Side-chain substitutions in a minibinder against a Methylophaga protein

The target was a surface antigen domain-containing protein from Methylophaga.

Target sequence: MFSSKRLYILSLISVSLITTVTSTEASLDLLAGVEAGIDTDTAMTTHDLQQTQKILSTETIGKSHFWKNEVTGTAYEIVIDHHYSYGHYPCLAYDLIITKENNTQTKSLDACKNSNDQWISITSGATAL

Starting minibinder sequence: QERREVRAQLRELFRRDPELAKEGLREFLRRASGGRASPPAGMSPEDARIELRIFSPSERRAFLRFMLEDYLPRARAAAQ

Predicted structure:
Amino acid sequence: MFSSKRLYILSLISVSLITTVTSTEASLDLLAGVEAGIDTDTAMTTHDLQQTQKILSTETIGKSHFWKNEVTGTAYEIVIDHHYSYGHYPCLAYDLIITKENNTQTKSLDACKNSNDQWISITSGATAL
Amino acid sequence: QERREVRAQLRELFRRDPELAKEGLREFLRRASGGRASPPAGMSPEDARIELRIFSPSERRAFLRFMLEDYLPRARAAAQ
């Protein structure tokens, strides 16, 4: 049975998503794609991060995956370059192409899959806990 | 709530003494394997931070508990 406790938890998470989106954002701020907001006004929203998770989970090398966030005006394209292992974690190297207001940048990024099947950003230089 | 505190405490451990935090993680991983495998001797503190990013929240909590209740007390005693 769906419980009102789950609704309260979602409500608290929504309030915490404003403040502890930091707690869920502690999870969200570790996800692949968070690098999109480093040094530029092109950070991924939760929807963009979820889209990134979906795309990386296909693990399909070389295919272009494009979407535009109509709220932020930012377009994203992901192309998976190759698979590898970091210890026992499966990992992907991929390109993230970011376009906003006719400005395009490309980031070469890395992500590894955790025990919960989420792709975690491990790109060098962006590895805060 | 608890997840936020755990990550903050781990960040502080790595800020204070990154080599000690790294060695603590190596020992934690060794015990998790039942002693069957040693983590690579060349693990850097950055490698350790990457591993902790990949950990689940429960794994991070278990590691923090190990550090506070087991590893750090033993390391302090050994330095005396």
């Amino acid at each position: 049975m769906f419980s009102s406790k789950r609704l309260y938890i979602l409500s608290l998470i929504s309030v915490s998503l404003i403040t502890t989106v930091t707690s869920t954002e502690a999870s969200l701020d570790l996800l692949a794609g968070v690098e999109a907001g480093i040094d530029t006004d092109t950070a991924m929203t939760t929807h963009d991060l979820q889209q990134t998770q979906k795309i990386l989970s296909t693990e399909t090398i070389g295919k272009s995956h494009f979407w535009k966030n109509e709220v932020t005006g930012t377009a994203y394209e992901i192309v998976i370059d190759h698979h590898y292992s970091y210890g026992h974690y499966p990992c992907l190297a991929y390109d993230l192409i970011i376009t906003k207001e006719n400005n395009t940048q490309t980031k070469s990024l890395d992500a590894c899959k955790n025990s919960n099947d989420q792709w975690i950003s491990i790109t060098s230089g962006a590895t805060a806990l | 709530q608890e997840r936020r505190e755990v990550r903050a405490q781990l960040r502080e451990l790595f800020r204070r003494d990154p080599e000690l935090a790294k060695e603590g993680l190596r020992e934690f991983l060794r015990r998790a394997s039942g002693g069957r495998a040693s983590p690579p001797a060349g693990m850097s503190p950055e490698d350790a931070r990457i591993e902790l990013r990949i950990f689940s929240p429960s794994e991070r909590r278990a590691f923090l508990r190990f550090m506070l209740e087991d590893y750090l007390p033993r390391a302090r005693a050994a330095a005396q």

All structures and outcomes described here were computational predictions, assessed at the binding interface, and none was measured.

The first candidate changed S to E at position 58, in the binder's fourth helix. It was predicted to associate with the target more readily than the starting design. Neither side chain held a steady target contact, so the cause was unclear, although binder R53 gained a hydrogen bond to the backbone of target A126 and stopped packing against target L129. This candidate became the template, the design on which further substitutions were made.

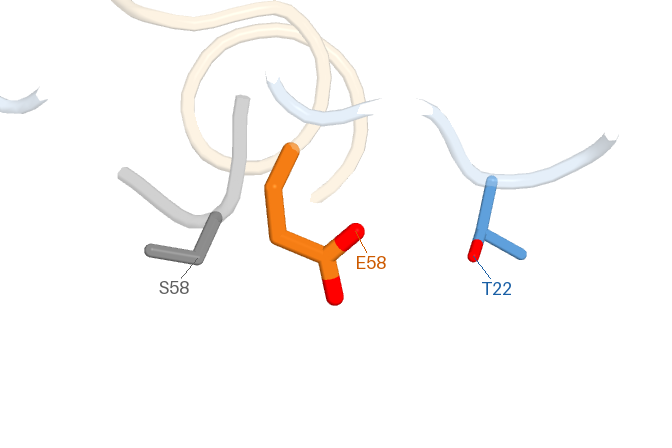
S to E at position 58 with target T22, showing the old side chain in gray, the new one in orange and the target residue in blue. Throughout, dashed lines are the polar contacts of just the one model drawn; the discussion ignores those that don't recur across predictions.

With D to L at position 47, in the third helix, the predicted complex was looser than the template's. D47 had hydrogen-bonded to target Y86, whereas leucine, which has no polar side-chain atoms, did so through its backbone. Binder E51 and I54 gained contacts with Y86 while I50 lost its own, a rearrangement that apparently could not replace the aspartate. D47 stayed.

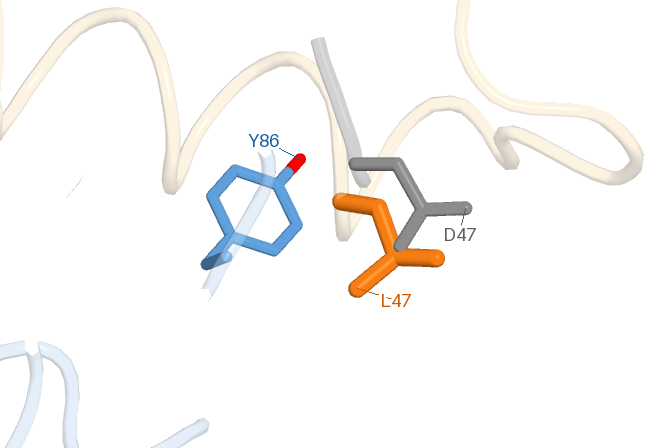
D to L at position 47, with target Y86.

When Q to S at position 1 and R to Y at position 60 were modeled together, the complex was greatly destabilized. Position 1 had no steady target contact either way. R60, in the fourth helix, had brushed target L30 and L129, while tyrosine found no lasting partner. The binder shifted, and its R7, E51 and R53 lost contacts with target L30, Y89 and A126, respectively. This candidate could not separate the two substitutions, and both were dropped.

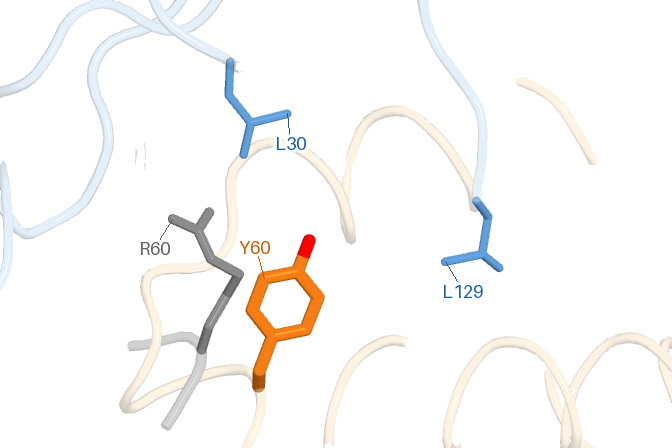
R to Y at position 60, with target L30 and L129.

Given E to H at position 46, in the third helix, the binder was expected to bind worse. Glutamate had hydrogen-bonded to target T127, a loop residue, but histidine made no steady contact, and binder E51 stopped resting against target Y89. The shorter, mostly neutral histidine may have been unable to reproduce that bond. The template kept E46.

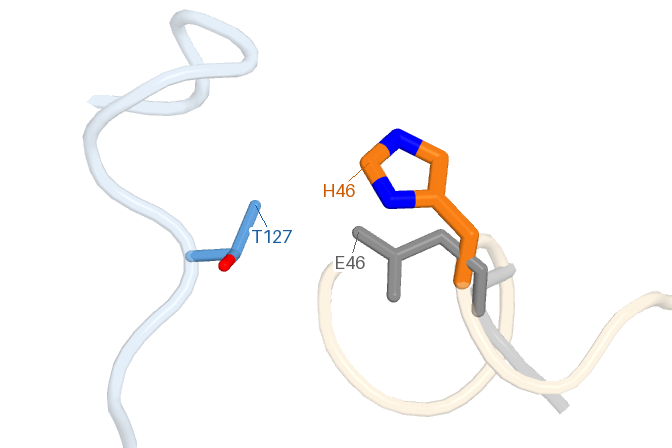
E to H at position 46, with target T127.

Taken on its own, S to T at position 56 appeared to favor binding in the prediction. In the loop after the third helix, serine had only grazed target S115 and N116, whereas threonine packed against N116. Threonine keeps the hydroxyl and adds a methyl group, which plausibly filled a small gap. T56 joined E58 in the template.

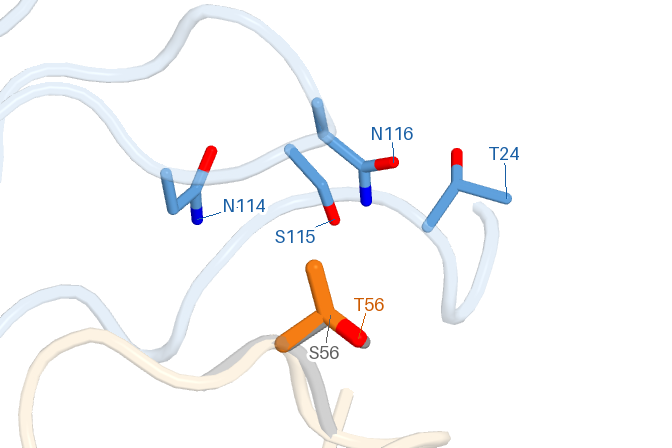
S to T at position 56, with target T24, N114, S115 and N116.

The candidate with I to M at position 54, in the third helix, was predicted to associate less readily than the template. Isoleucine had nestled among target Y89, C112, N114 and I122. Methionine traded I122 for target K113 and I120, and the binder moved, its R49 gaining hydrogen bonds to the target backbone. Despite these new contacts, the long, flexible side chain probably fitted less well than the compact, branched one. I54 was retained.

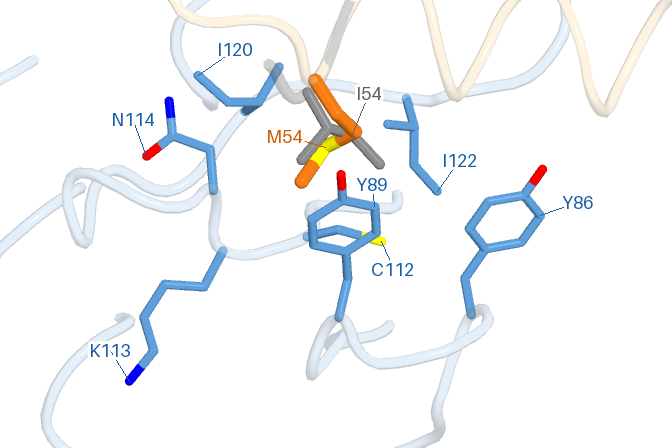
I to M at position 54, with target residues including Y89, C112, K113, N114, I120 and I122.

With R to N at position 11 and L to I at position 52, the modeled complex was looser. Both positions, in the first and third helices respectively, still leaned on target L129, but the shorter asparagine lacked arginine's hydrogen bond to that residue's backbone. That loss was a plausible cause, though the altered branching at position 52 could also have mattered. Neither substitution was kept.

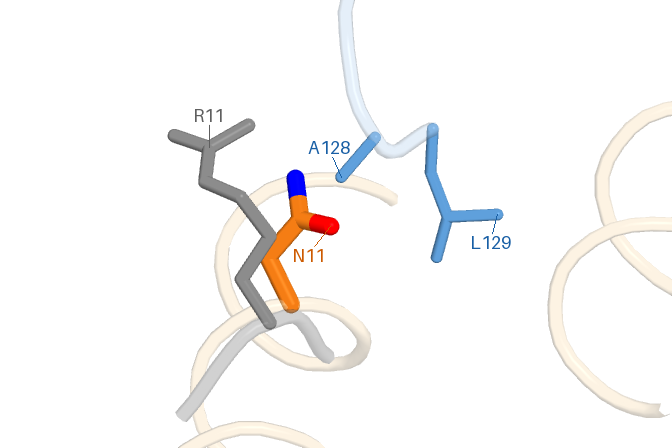
R to N at position 11, with target A128 and L129.

When R to W at position 60 was modeled, the complex was strongly destabilized. Arginine had lightly touched target L30. Tryptophan settled against target L129, but the binder repositioned, and its R7 and E51 lost their packing with target L30 and Y89, respectively. Accommodating a rigid ring seemed to cost more than the new contact supplied, and R60 remained.

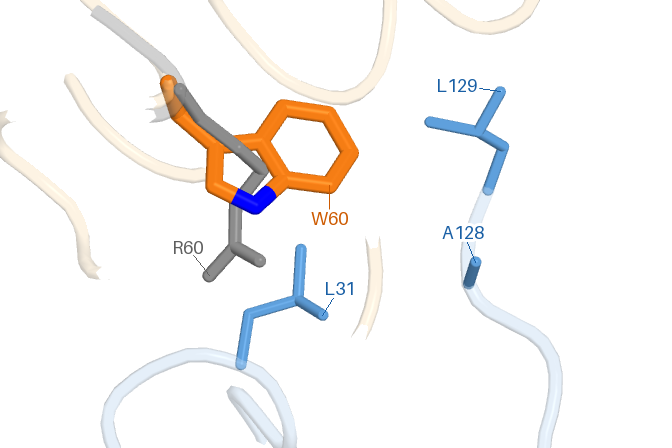
R to W at position 60, with target L31, A128 and L129 and the old binder overlaid on the new pose.

Given R to E at position 3 and P to L at position 45, the binder was expected to bind better. Neither position had a steady target contact before or after, although binder R60 now packed against target L129. Replacing proline might have adjusted the third helix, and the charge reversal in the first helix might have altered the electrostatics, but neither could be credited alone. Both entered the template.

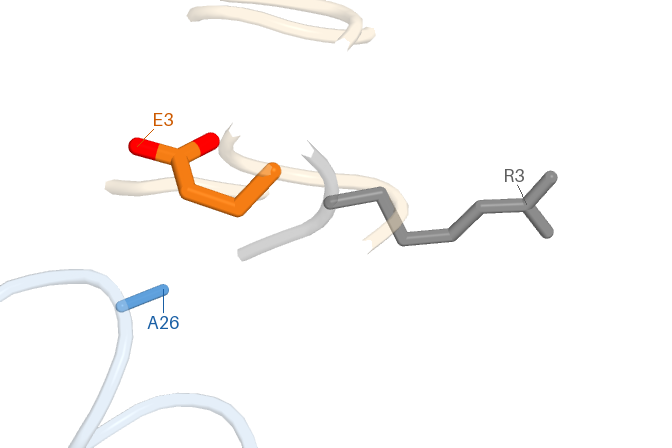
R to E at position 3, with target A26 and the old binder overlaid on the new pose.

Taken as a pair, L to F at position 10 and L to F at position 52 appeared to disfavor binding in the model. L10, in the first helix, had just reached target L129, while L52 already rested on it. Both phenylalanines packed there, but the binder shifted, and its R49 gained contact with L129 as its R60 lost it. The larger rings may have crowded this spot. Both leucines stayed.

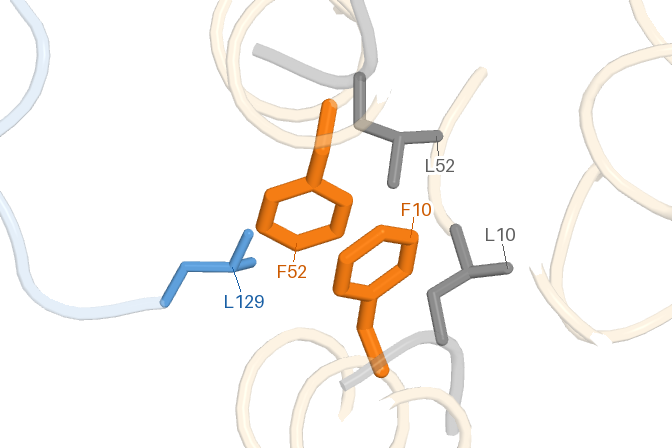
L to F at positions 10 and 52, with target L129.

The candidate with L to R at position 10 was predicted to associate far less readily. Like leucine, arginine only skimmed target L129. Binder F14, D47 and R49 gained contacts, but binder R7 lost its salt bridge to target D29 and its packing against target L30 and L129. An extra positive charge one helical turn away may have displaced R7. The template was unchanged.

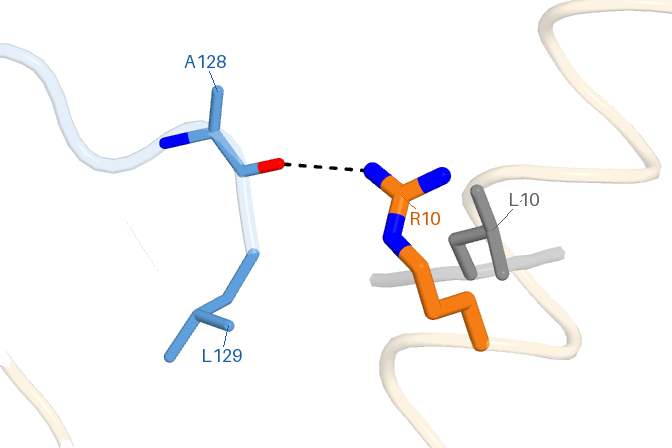
L to R at position 10, with target A128 and L129.

With F to E at position 55, in the loop after the third helix, the computed complex was much looser. Phenylalanine had made only glancing contact with target Y89, and glutamate lay against target L30 instead. As the binder moved, its E59 lost a hydrogen bond to target S115 and its R60 left target L129. A carboxylate is a poor partner for leucine, and the ring may also have supported the loop's shape. F55 was kept.

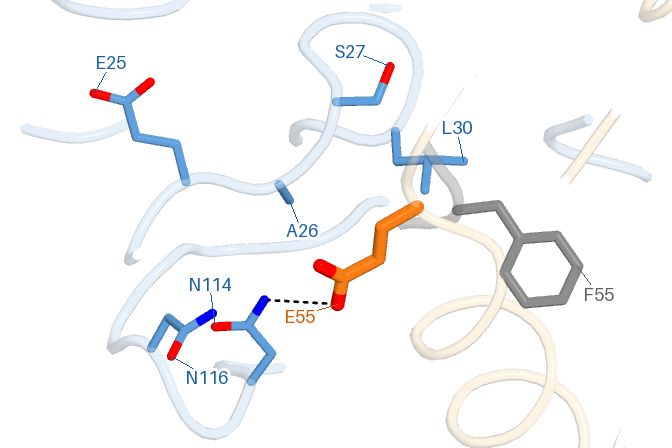
F to E at position 55, with target residues including L30, N114 and N116 and the old binder overlaid on the new pose.

When E to D at position 51, in the third helix, was modeled, the stability of the complex was essentially unaffected. Glutamate had both hydrogen-bonded to and packed against target Y89, while aspartate, one carbon shorter, scarcely reached target Y86 and Y89. The contacts did not explain why this cost so little. With no clear gain, E51 stayed.

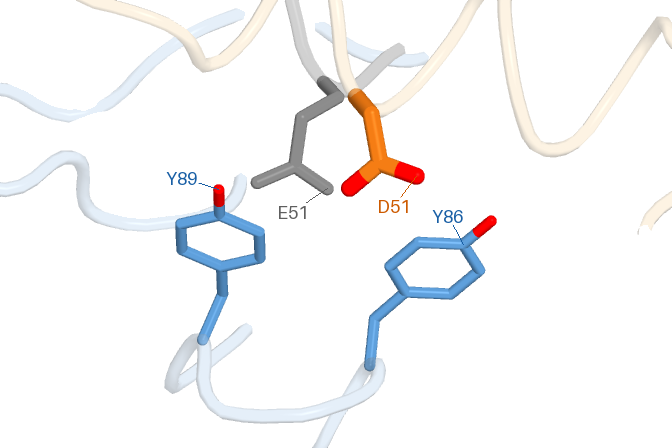
E to D at position 51, with target Y86 and Y89.

Given R to Y at position 53, also in the third helix, the binder was expected to bind worse. Arginine had hydrogen-bonded to the backbone of target S121 and T127. Tyrosine bonded to the backbone of target T127 and L129 and packed against both, but the S121 link disappeared, as did binder R60's contact with L129. Arginine's several hydrogen-bond donors probably bridged this stretch of backbone better, and it was retained.

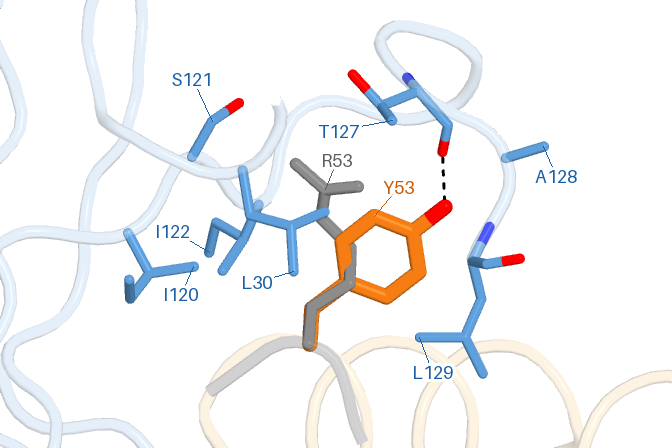
R to Y at position 53, with target residues including S121, T127 and L129.

Taken on its own, R to Y at position 60 appeared to disfavor predicted binding strongly. Tyrosine packed against target L129 as arginine had, yet the binder shifted. That contact did not explain the drop, but the result matched the tryptophan candidate and suggested that tyrosine could account for the earlier loss when it was paired with serine at position 1. R60 stayed.

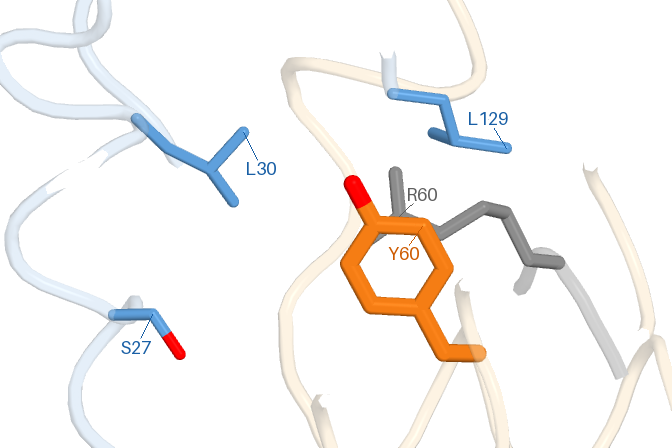
R to Y at position 60, with target S27, L30 and L129.

The candidate with I to Y at position 54 was predicted to associate far less readily than the template. It could not be placed reliably on the target, so its contacts were unknown. The bulky ring may not have fitted where isoleucine sat among target Y89, C112, N114 and I122. The substitution was discarded.

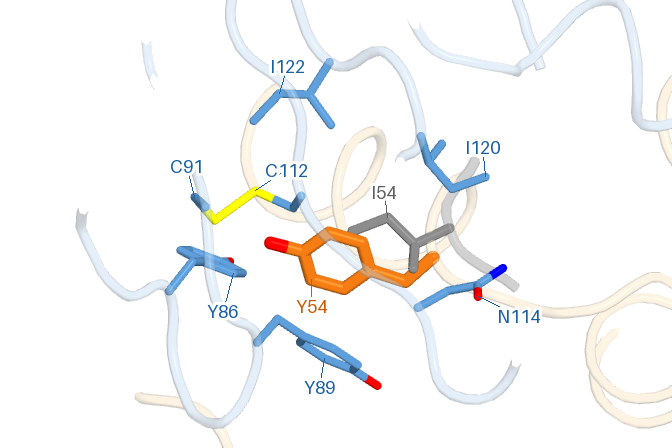
I to Y at position 54, with target residues including Y89, C112, N114 and I122.

The best design overall carried R to E at position 3, P to L at position 45, S to T at position 56 and S to E at position 58. Its interface was modeled with confidence, and its predicted binding was far better than the starting design's.

Final sequence: QEEREVRAQLRELFRRDPELAKEGLREFLRRASGGRASPPAGMSLEDARIELRIFTPEERRAFLRFMLEDYLPRARAAAQ

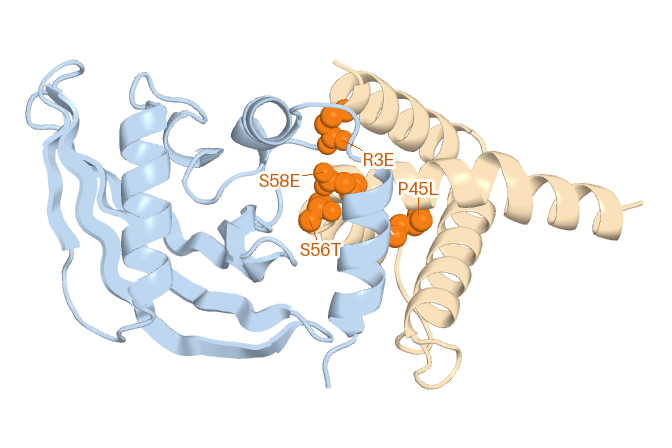
The whole final complex, with the target in pale blue, the binder in pale orange and side chains that differ from the start as orange spheres.

The predictions favored a third helix with branched hydrophobic side chains: I50 against target Y86 and I122, and I54 among target Y89, C112, N114 and I122. Around these, they preferred glutamate at position 46, aspartate at 47 to bond with target Y86, either acid at 51, and arginine at 53 to bridge the target backbone. Binder R7 paired with target D29, while binder R7, R11, L52 and R60 gathered around target L129. Binder T56 and E59 met target N116 and S115, respectively, and phenylalanine was preferred to glutamate at 55. Away from direct contact, E58 and the combination of E3 and L45 were favored.

The substitutions to avoid, according to the predictions, were aromatic rings at 53, 54 or 60, paired phenylalanines at 10 and 52, methionine at 54, arginine at 10, glutamate at 55, and N11 combined with I52. Every candidate that shifted the binder on the target fared worse, even when it gained contacts.